The target is a Sel1 repeat-containing protein from Butyrivibrio. Its binding site is a mostly helical surface, formed by the N-terminal stretch and by aromatic and lysine side chains further along the chain. The binder was a 93-residue minibinder that met this site through its third helix, the loop before that helix and a segment near its own N-terminus.

Target sequence: MDKKQKLLDLIDKAGKGSIEAAEEIAVGYYKGSFGDKNPAKAKKWASYAAKHGSEVAQELLGKL

Starting binder: SEALTARMTIPEGVAEFVVQMLRRIMRRHGGRVTEEVMREALEQSDEAIEVVLEIAKRRARKLNYVMAEDAFEAALAVARELLLEEERRRAAQ

The two are predicted to dock like this:
């Protein structure tokens, strides 16, 4: 519950333009912060964040 | 209901849409949150994601399809748990 609530909050922030929120979502899917690890979703969110200038997301893509 | 949607941290319109969608499906399945209800909700994903995109746009959020899909799936998961809570509360009365 709380994990998915946090995910919803981060998605809303990303929708408002926060690249930091998109990074946190990507890392969260990679580490399993929202439930089971989800590399496919981690890759999708990291690709979005990297396209918008995130160096953290670019590094994460190298591990996927 | 407003109380359930206020507990979801996405735009109120998206939360309301997802909860109302689940309640409509639940009425066809005996009024309970079952595995079949969730499966049916996910079968309507393409249409639901388009609604989420439209609501997000009206609420000044820029979501692409992948982000809206994830918002829909996460909102379903939260709504499911809140509706199960409601069922347990009613059963305890």
């Amino acid at each position: 519950m709380d994990k998915k609530q946090k995910l919803l909050d981060l998605i809303d922030k990303a929708g408002k333009g926060s690249i930091e929120a998109a990074e946190e979502i990507a890392v969260g899917y990679y580490k399993g912060s929202f439930g089971d690890k989800n590399p496919a979703k981690a890759k999708k969110w990291a690709s979005y964040a990297a396209k918008h200038g995130s160096e953290v997301a670019q590094e994460l893509l190298g591990k996927l | 209901s407003e109380a359930l949607t206020a507990r979801m941290t996405i735009p109120e319109g998206v939360a309301e849409f997802v909860v109302q969608m689940l309640r409509r499906i639940m009425r066809r399945h005996g009024g309970r949150v079952t595995e079949e209800v969730m499966r049916e909700a996910l079968e309507q994903s393409d249409e639901a994601i388009e609604v989420v995109l439209e609501i997000a746009k009206r609420r000044a959020r820029k979501l692409n399809y992948v982000m809206a899909e994830d918002a829909f799936e996460a909102a379903l998961a939260v709504a499911r748990e809140l509706l199960l809570e409601e069922e347990r509360r009613r059963a305890a009365q």

All structures and binding outcomes here were predicted by computation, and none was measured. Each design made one change to the current lead, meaning the best binder up to that point, initially the starting sequence.

The first design, M67A, shortened a methionine in binder helix 3 that lay against target A14, W45 and Y48. When M67A was modeled, the complex with the target was strongly destabilized. The binder could no longer be placed reliably. Alanine was probably too short to cover the aromatic surface that methionine had reached.

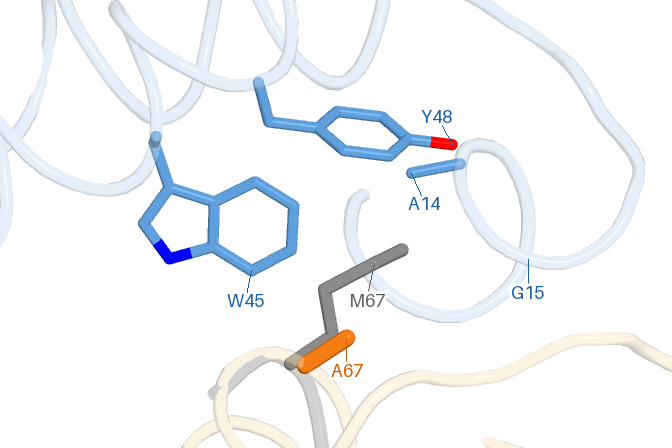
M67A laid onto the earlier pose near target A14, G15, W45 and Y48, with the old side chain gray, the new one orange and target residues blue. Dashes in these pictures mark polar contacts in a single prediction; the text follows the consensus of the predictions, so the two can differ.

R61K changed a binder loop arginine that formed a salt bridge with target D12 and rested on G15 and K16, close to the positive charge of K16. The R61K variant's predicted affinity sank far below that of the current lead. No dependable binding mode emerged. Lysine kept the charge, so arginine's reach or its broad guanidinium group probably mattered too.

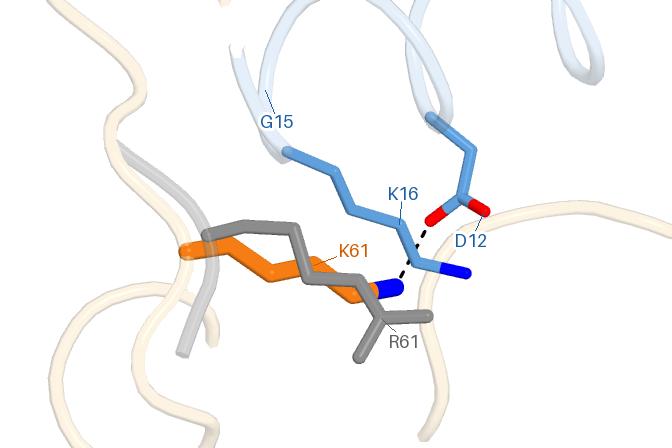
R61K with target D12, G15 and K16.

D70E lengthened an aspartate in binder helix 3 that hydrogen-bonded to target Y29 and W45, formed a salt bridge with K41 and touched I11. The computed outcome was a much less stable complex. Glutamate kept the salt bridge and the bond to Y29, but touched W45 without hydrogen-bonding to it, and binder V78 lost contact with target Q5. The extra methylene likely spoiled a closely spaced polar network.

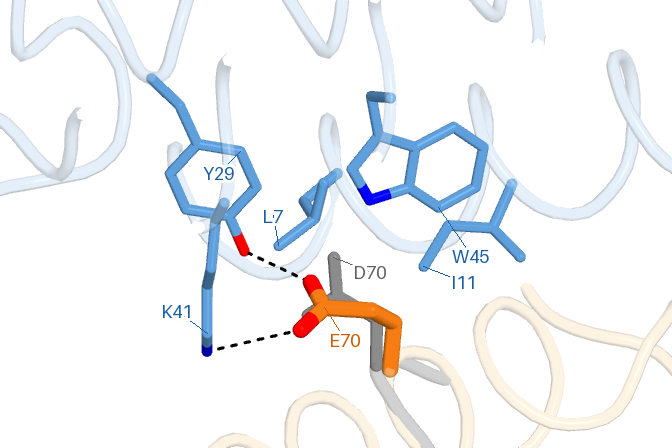
D70E among target L7, I11, Y29, K41 and W45.

A75W enlarged a helix 3 alanine that only grazed target L8. Here the change sharply lowered predicted binding. The variant had no well-defined placement on the target, perhaps because an indole ring could not fit beside the helix.

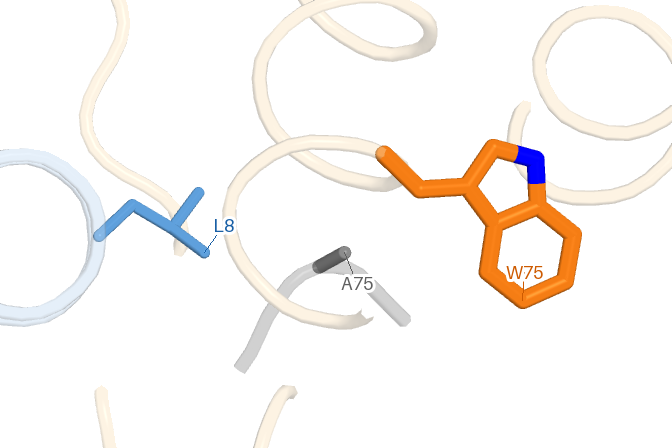
A75W laid onto the earlier pose, beside target L8.

A60K put lysine in place of a binder loop alanine that made glancing contact with target G15. Once A60K was introduced, the modeled interaction with the target strengthened, and this design became the current lead. The lysine itself still only brushed G15. Elsewhere, binder I10 gained contact and a backbone hydrogen bond with target D12, and binder P11 reached target L8. The hydrogen bonds from binder R7 to target Q5 and from binder T9 to target Q5 and D9 disappeared. The lysine's own contacts did not explain the gain, which may have been indirect.

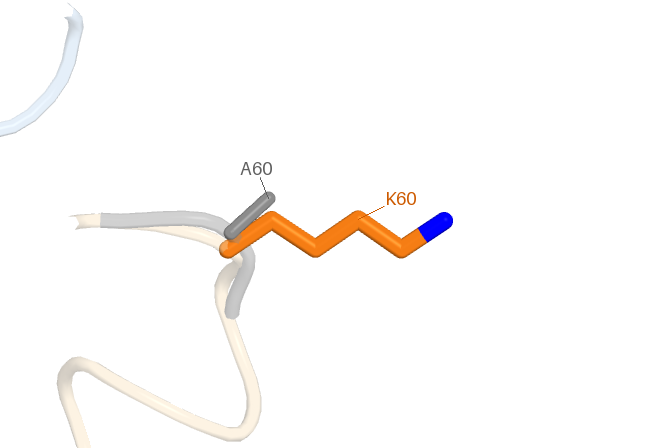
A60K, with no target residue near enough to be drawn.

With A60K carried forward, M67Y placed an aromatic ring where methionine met target A14, W45 and Y48. This change tended to worsen predicted binding, and by a wide margin. The binder's position became uncertain. A rigid tyrosine probably could not follow the target's rings as flexible methionine had.

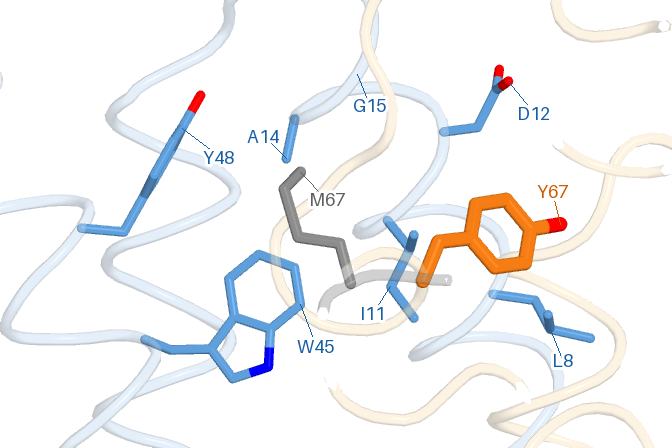
M67Y laid onto the earlier pose, with target residues including I11, A14, W45 and Y48.

L63Y replaced a binder loop leucine that leaned on target I11. When it was modeled, the complex was greatly destabilized. Tyrosine touched target I11 and G15, but binder R61 lost target G15, binder D70 lost target I11, and binder I10 lost its backbone hydrogen bond to target D12. The larger ring seemed to make room for itself at the expense of other contacts.

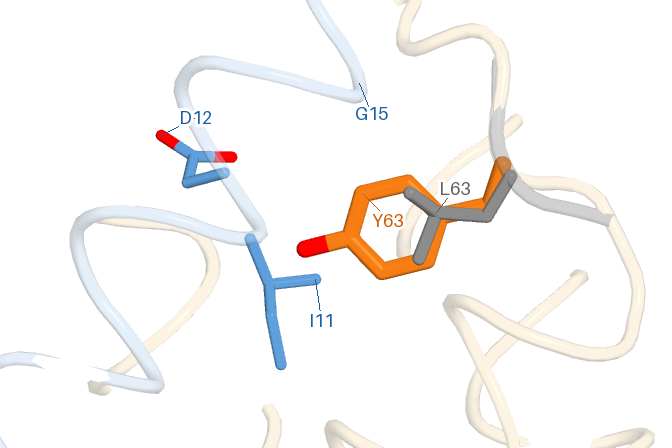
L63Y with target I11, D12 and G15.

R61H exchanged the binder arginine paired with target D12 for histidine. The variant's expected affinity fell well below the current lead's. Histidine stayed against target G15 and K16 but made no salt bridge, while binder P11 and L63 parted from target L8 and I11, respectively. A short, mostly neutral side chain was presumably a poor partner for the aspartate.

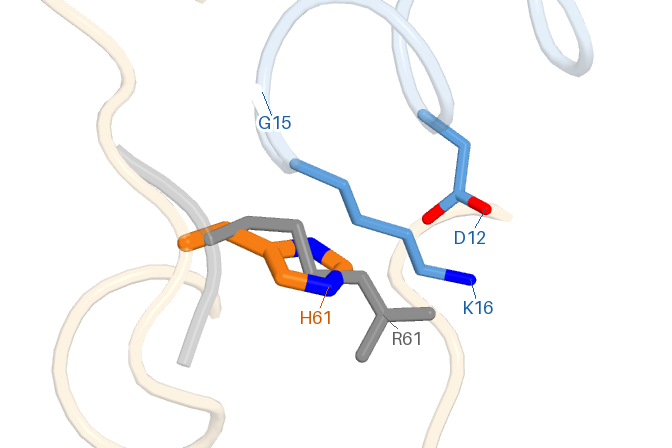
R61H beside target D12, G15 and K16.

M67I put a branched side chain in place of the binder methionine lying on target A14, W45 and Y48. Its predicted outcome was a severe destabilization of the complex, with no trustworthy bound arrangement. Taken with alanine and tyrosine, isoleucine suggested that this patch needed a long, pliable side chain as well as a nonpolar one.

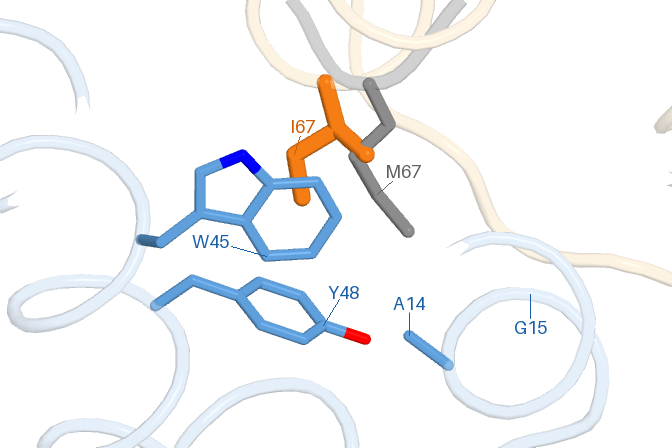
M67I with target A14, G15, W45 and Y48.

R61E reversed the charge of the binder residue that bridged to target D12. Here the change lowered computed binding steeply. Glutamate still touched target G15 and K16 but brought a negative charge close to D12, likely turning attraction into repulsion. Binder L63 gained contact with target G15. However, binder I10 lost its hydrogen bond to target D12, and binder D70 and A75 lost target I11 and L8, respectively.

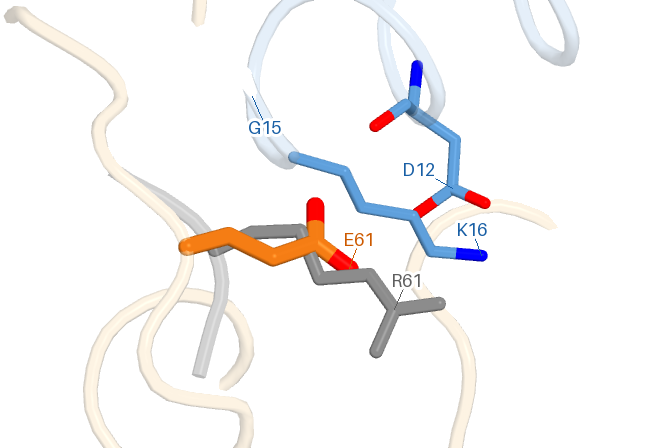
R61E near target D12, G15 and K16.

R61Y substituted tyrosine for the same arginine, beside target D12, G15 and K16. Once it was introduced, the predicted interaction weakened greatly. Tyrosine touched those same residues and hydrogen-bonded to D12, while binder L63 came away from target I11. A neutral hydrogen bond apparently could not stand in for arginine's salt bridge.

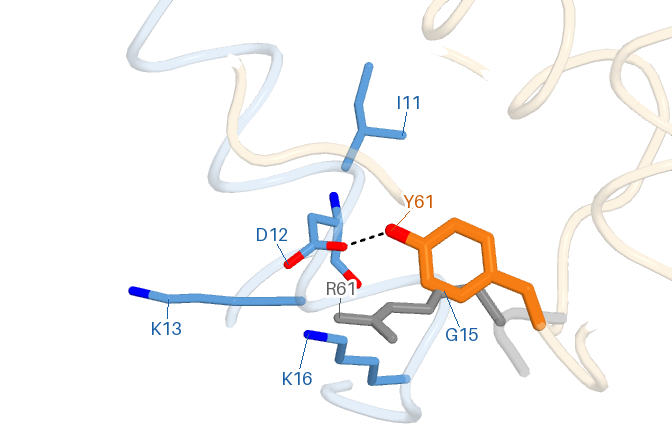
R61Y with target I11, D12, K13, G15 and K16.

R61K came up again, now alongside A60K, replacing the arginine that paired with target D12. It tended to make modeled binding much worse, and once more the binder had no reliable placement. The neighboring lysine did not rescue it, which supported the inference that position 61 needed arginine's shape as well as its charge.

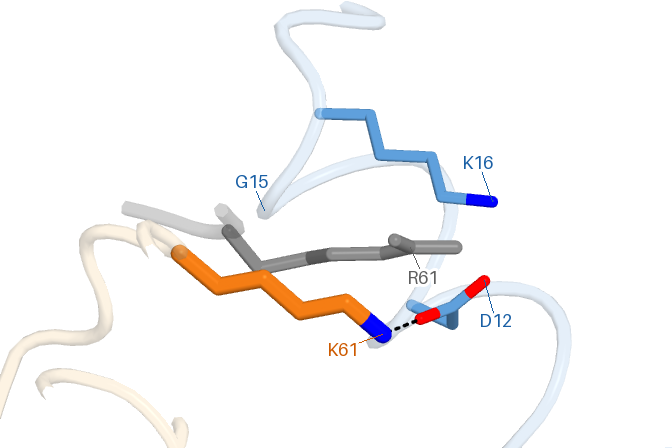
R61K beside target D12, G15 and K16.

P11I changed a proline in binder helix 1 that contacted target L8 and D12. When P11I was modeled, the stability of the complex was essentially unaffected, and the change was not kept. Isoleucine held on to target L8 and traded D12 for D9, while binder V78 regained target Q5. The old and new contacts were probably of similar value.

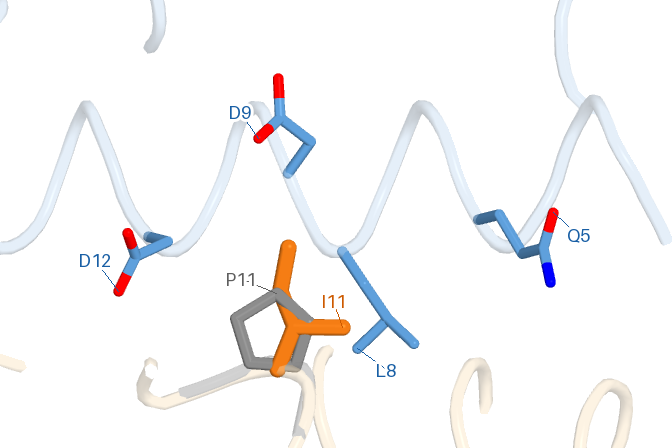
P11I with target Q5, L8, D9 and D12.

A71R replaced a helix 3 alanine that sat against target I11. The A71R variant's predicted affinity dropped far below the current lead's. No convincing bound structure was obtained. A long, charged side chain likely suited neither the close spacing nor the nonpolar surface there.

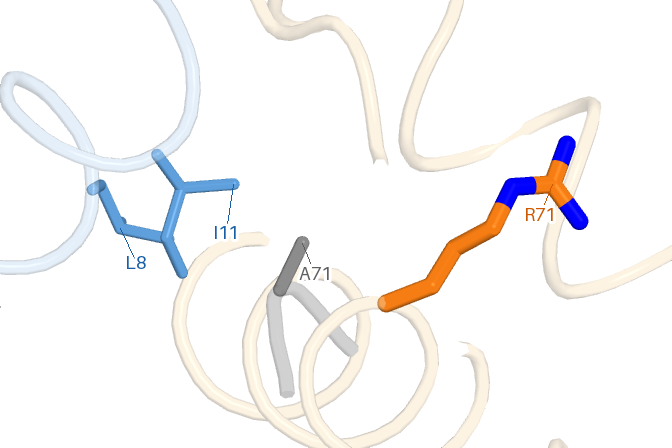
A71R with target L8 and I11.

D70W put tryptophan in place of the binder aspartate bonded to target Y29, K41 and W45. The modeled outcome was a heavily destabilized complex. The binder sat differently on the target, and the tryptophan made no consistent contact with it. Together with D70E, this pointed to a need for a short carboxylate at this position.

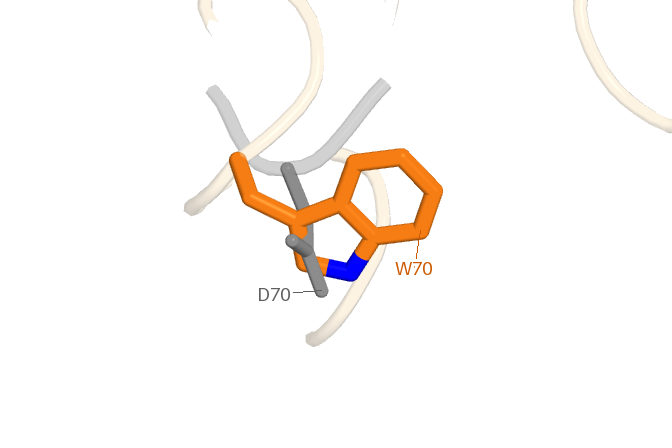
D70W with the old binder laid onto the new pose and no target residue close enough to be drawn.

K62L altered a binder loop lysine whose backbone hydrogen-bonded to the backbone of target G15. Here the change greatly lowered expected binding and left the binding mode unresolved. The contacts did not explain this, since leucine offers the same backbone groups. An effect on the loop's shape was one possibility.

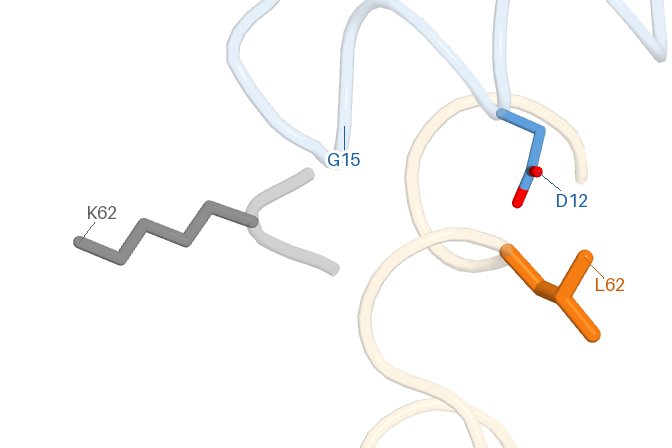
K62L laid onto the earlier pose, near target D12 and G15.

R61I brought a nonpolar side chain to the binder position that paired with target D12 and touched G15 and K16. Once it was introduced, the computed interaction became far weaker. Isoleucine kept the G15 and K16 contacts without the salt bridge, and binder L63 and D70 both lost target I11. Covering that surface alone appeared to be insufficient.

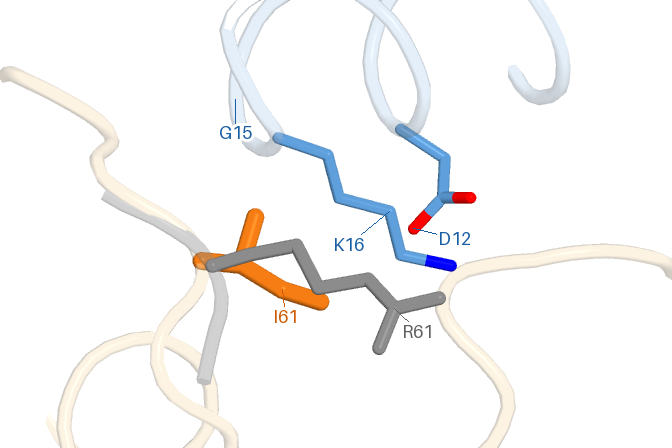
R61I with target D12, G15 and K16.

A74D changed a helix 3 alanine nestled against target L7 and L8. In the prediction, this change tended to worsen binding severely. The binder could not be positioned with any certainty, probably because burying a carboxylate against leucines strips it of water without supplying a polar partner.

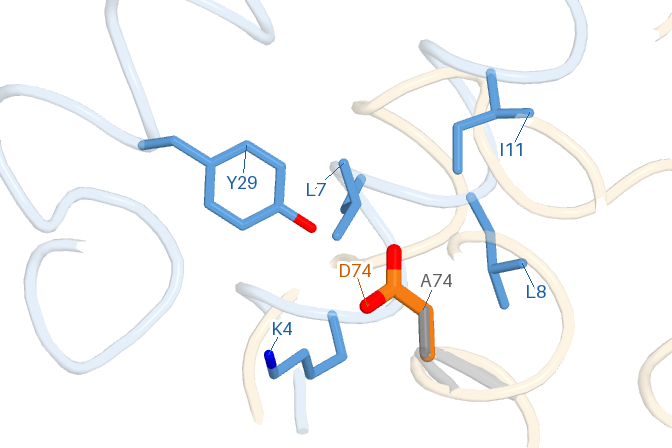
A74D laid onto the earlier pose, with target K4, L7, L8, I11 and Y29.

I10F replaced an isoleucine in binder helix 1 that touched target D12 and hydrogen-bonded to it through the backbone. When I10F was modeled, the complex was stabilized, and this design became the current lead. Phenylalanine stayed against D12 without the hydrogen bond. Binder V78 regained target Q5, while binder D70 and A75 lost target I11 and L8, respectively. These shifts did not clearly account for the gain, although the larger ring may have helped seat helix 1.

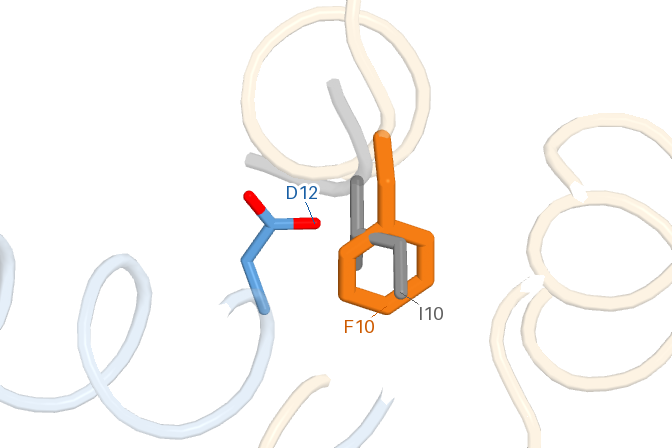
I10F beside target D12.

The best design overall carried A60K and I10F, and its predicted binding was far better than that of the starting binder.

Final binder: SEALTARMTFPEGVAEFVVQMLRRIMRRHGGRVTEEVMREALEQSDEAIEVVLEIAKRRKRKLNYVMAEDAFEAALAVARELLLEEERRRAAQ

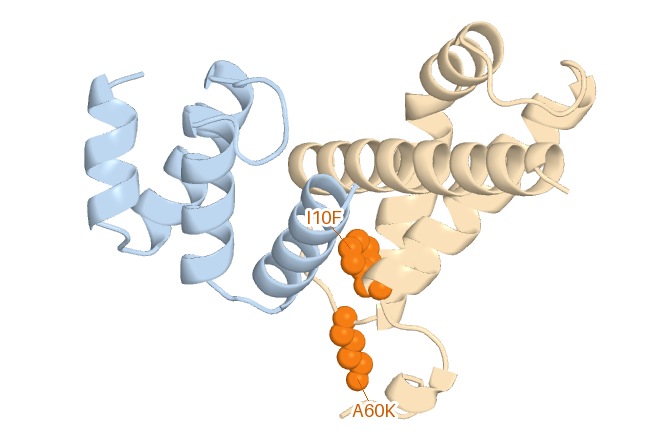
The whole final complex, with the target pale blue, the binder pale orange and the side chains changed by A60K and I10F as orange spheres.

The predictions favored an interface built on binder R61, M67 and D70. Position 61 needed arginine facing target D12, and neither lysine nor the neutral and acidic replacements could substitute. Position 67 favored flexible methionine against target W45 and Y48 over short, branched or aromatic alternatives. Position 70 favored aspartate, which joined target Y29, K41 and W45 in a network that even glutamate did not fully reproduce. Around these, binder E73 formed a salt bridge with target K41, binder V66 met target K44, and binder A77, V78 and E81 together covered target M1, K4 and Q5, though none of those positions was varied.

Along the nonpolar strip of target L7, L8 and I11, the predictions favored keeping alanine at binder positions 71, 74 and 75 and avoiding bulk or charge. In the binder loop, they preferred lysine to alanine at 60, lysine to leucine at 62, and leucine to tyrosine at 63. In helix 1, they preferred phenylalanine to isoleucine at 10 and accepted either proline or isoleucine at 11. The predicted gains came at the margins of the interface, with the central side chains left in place.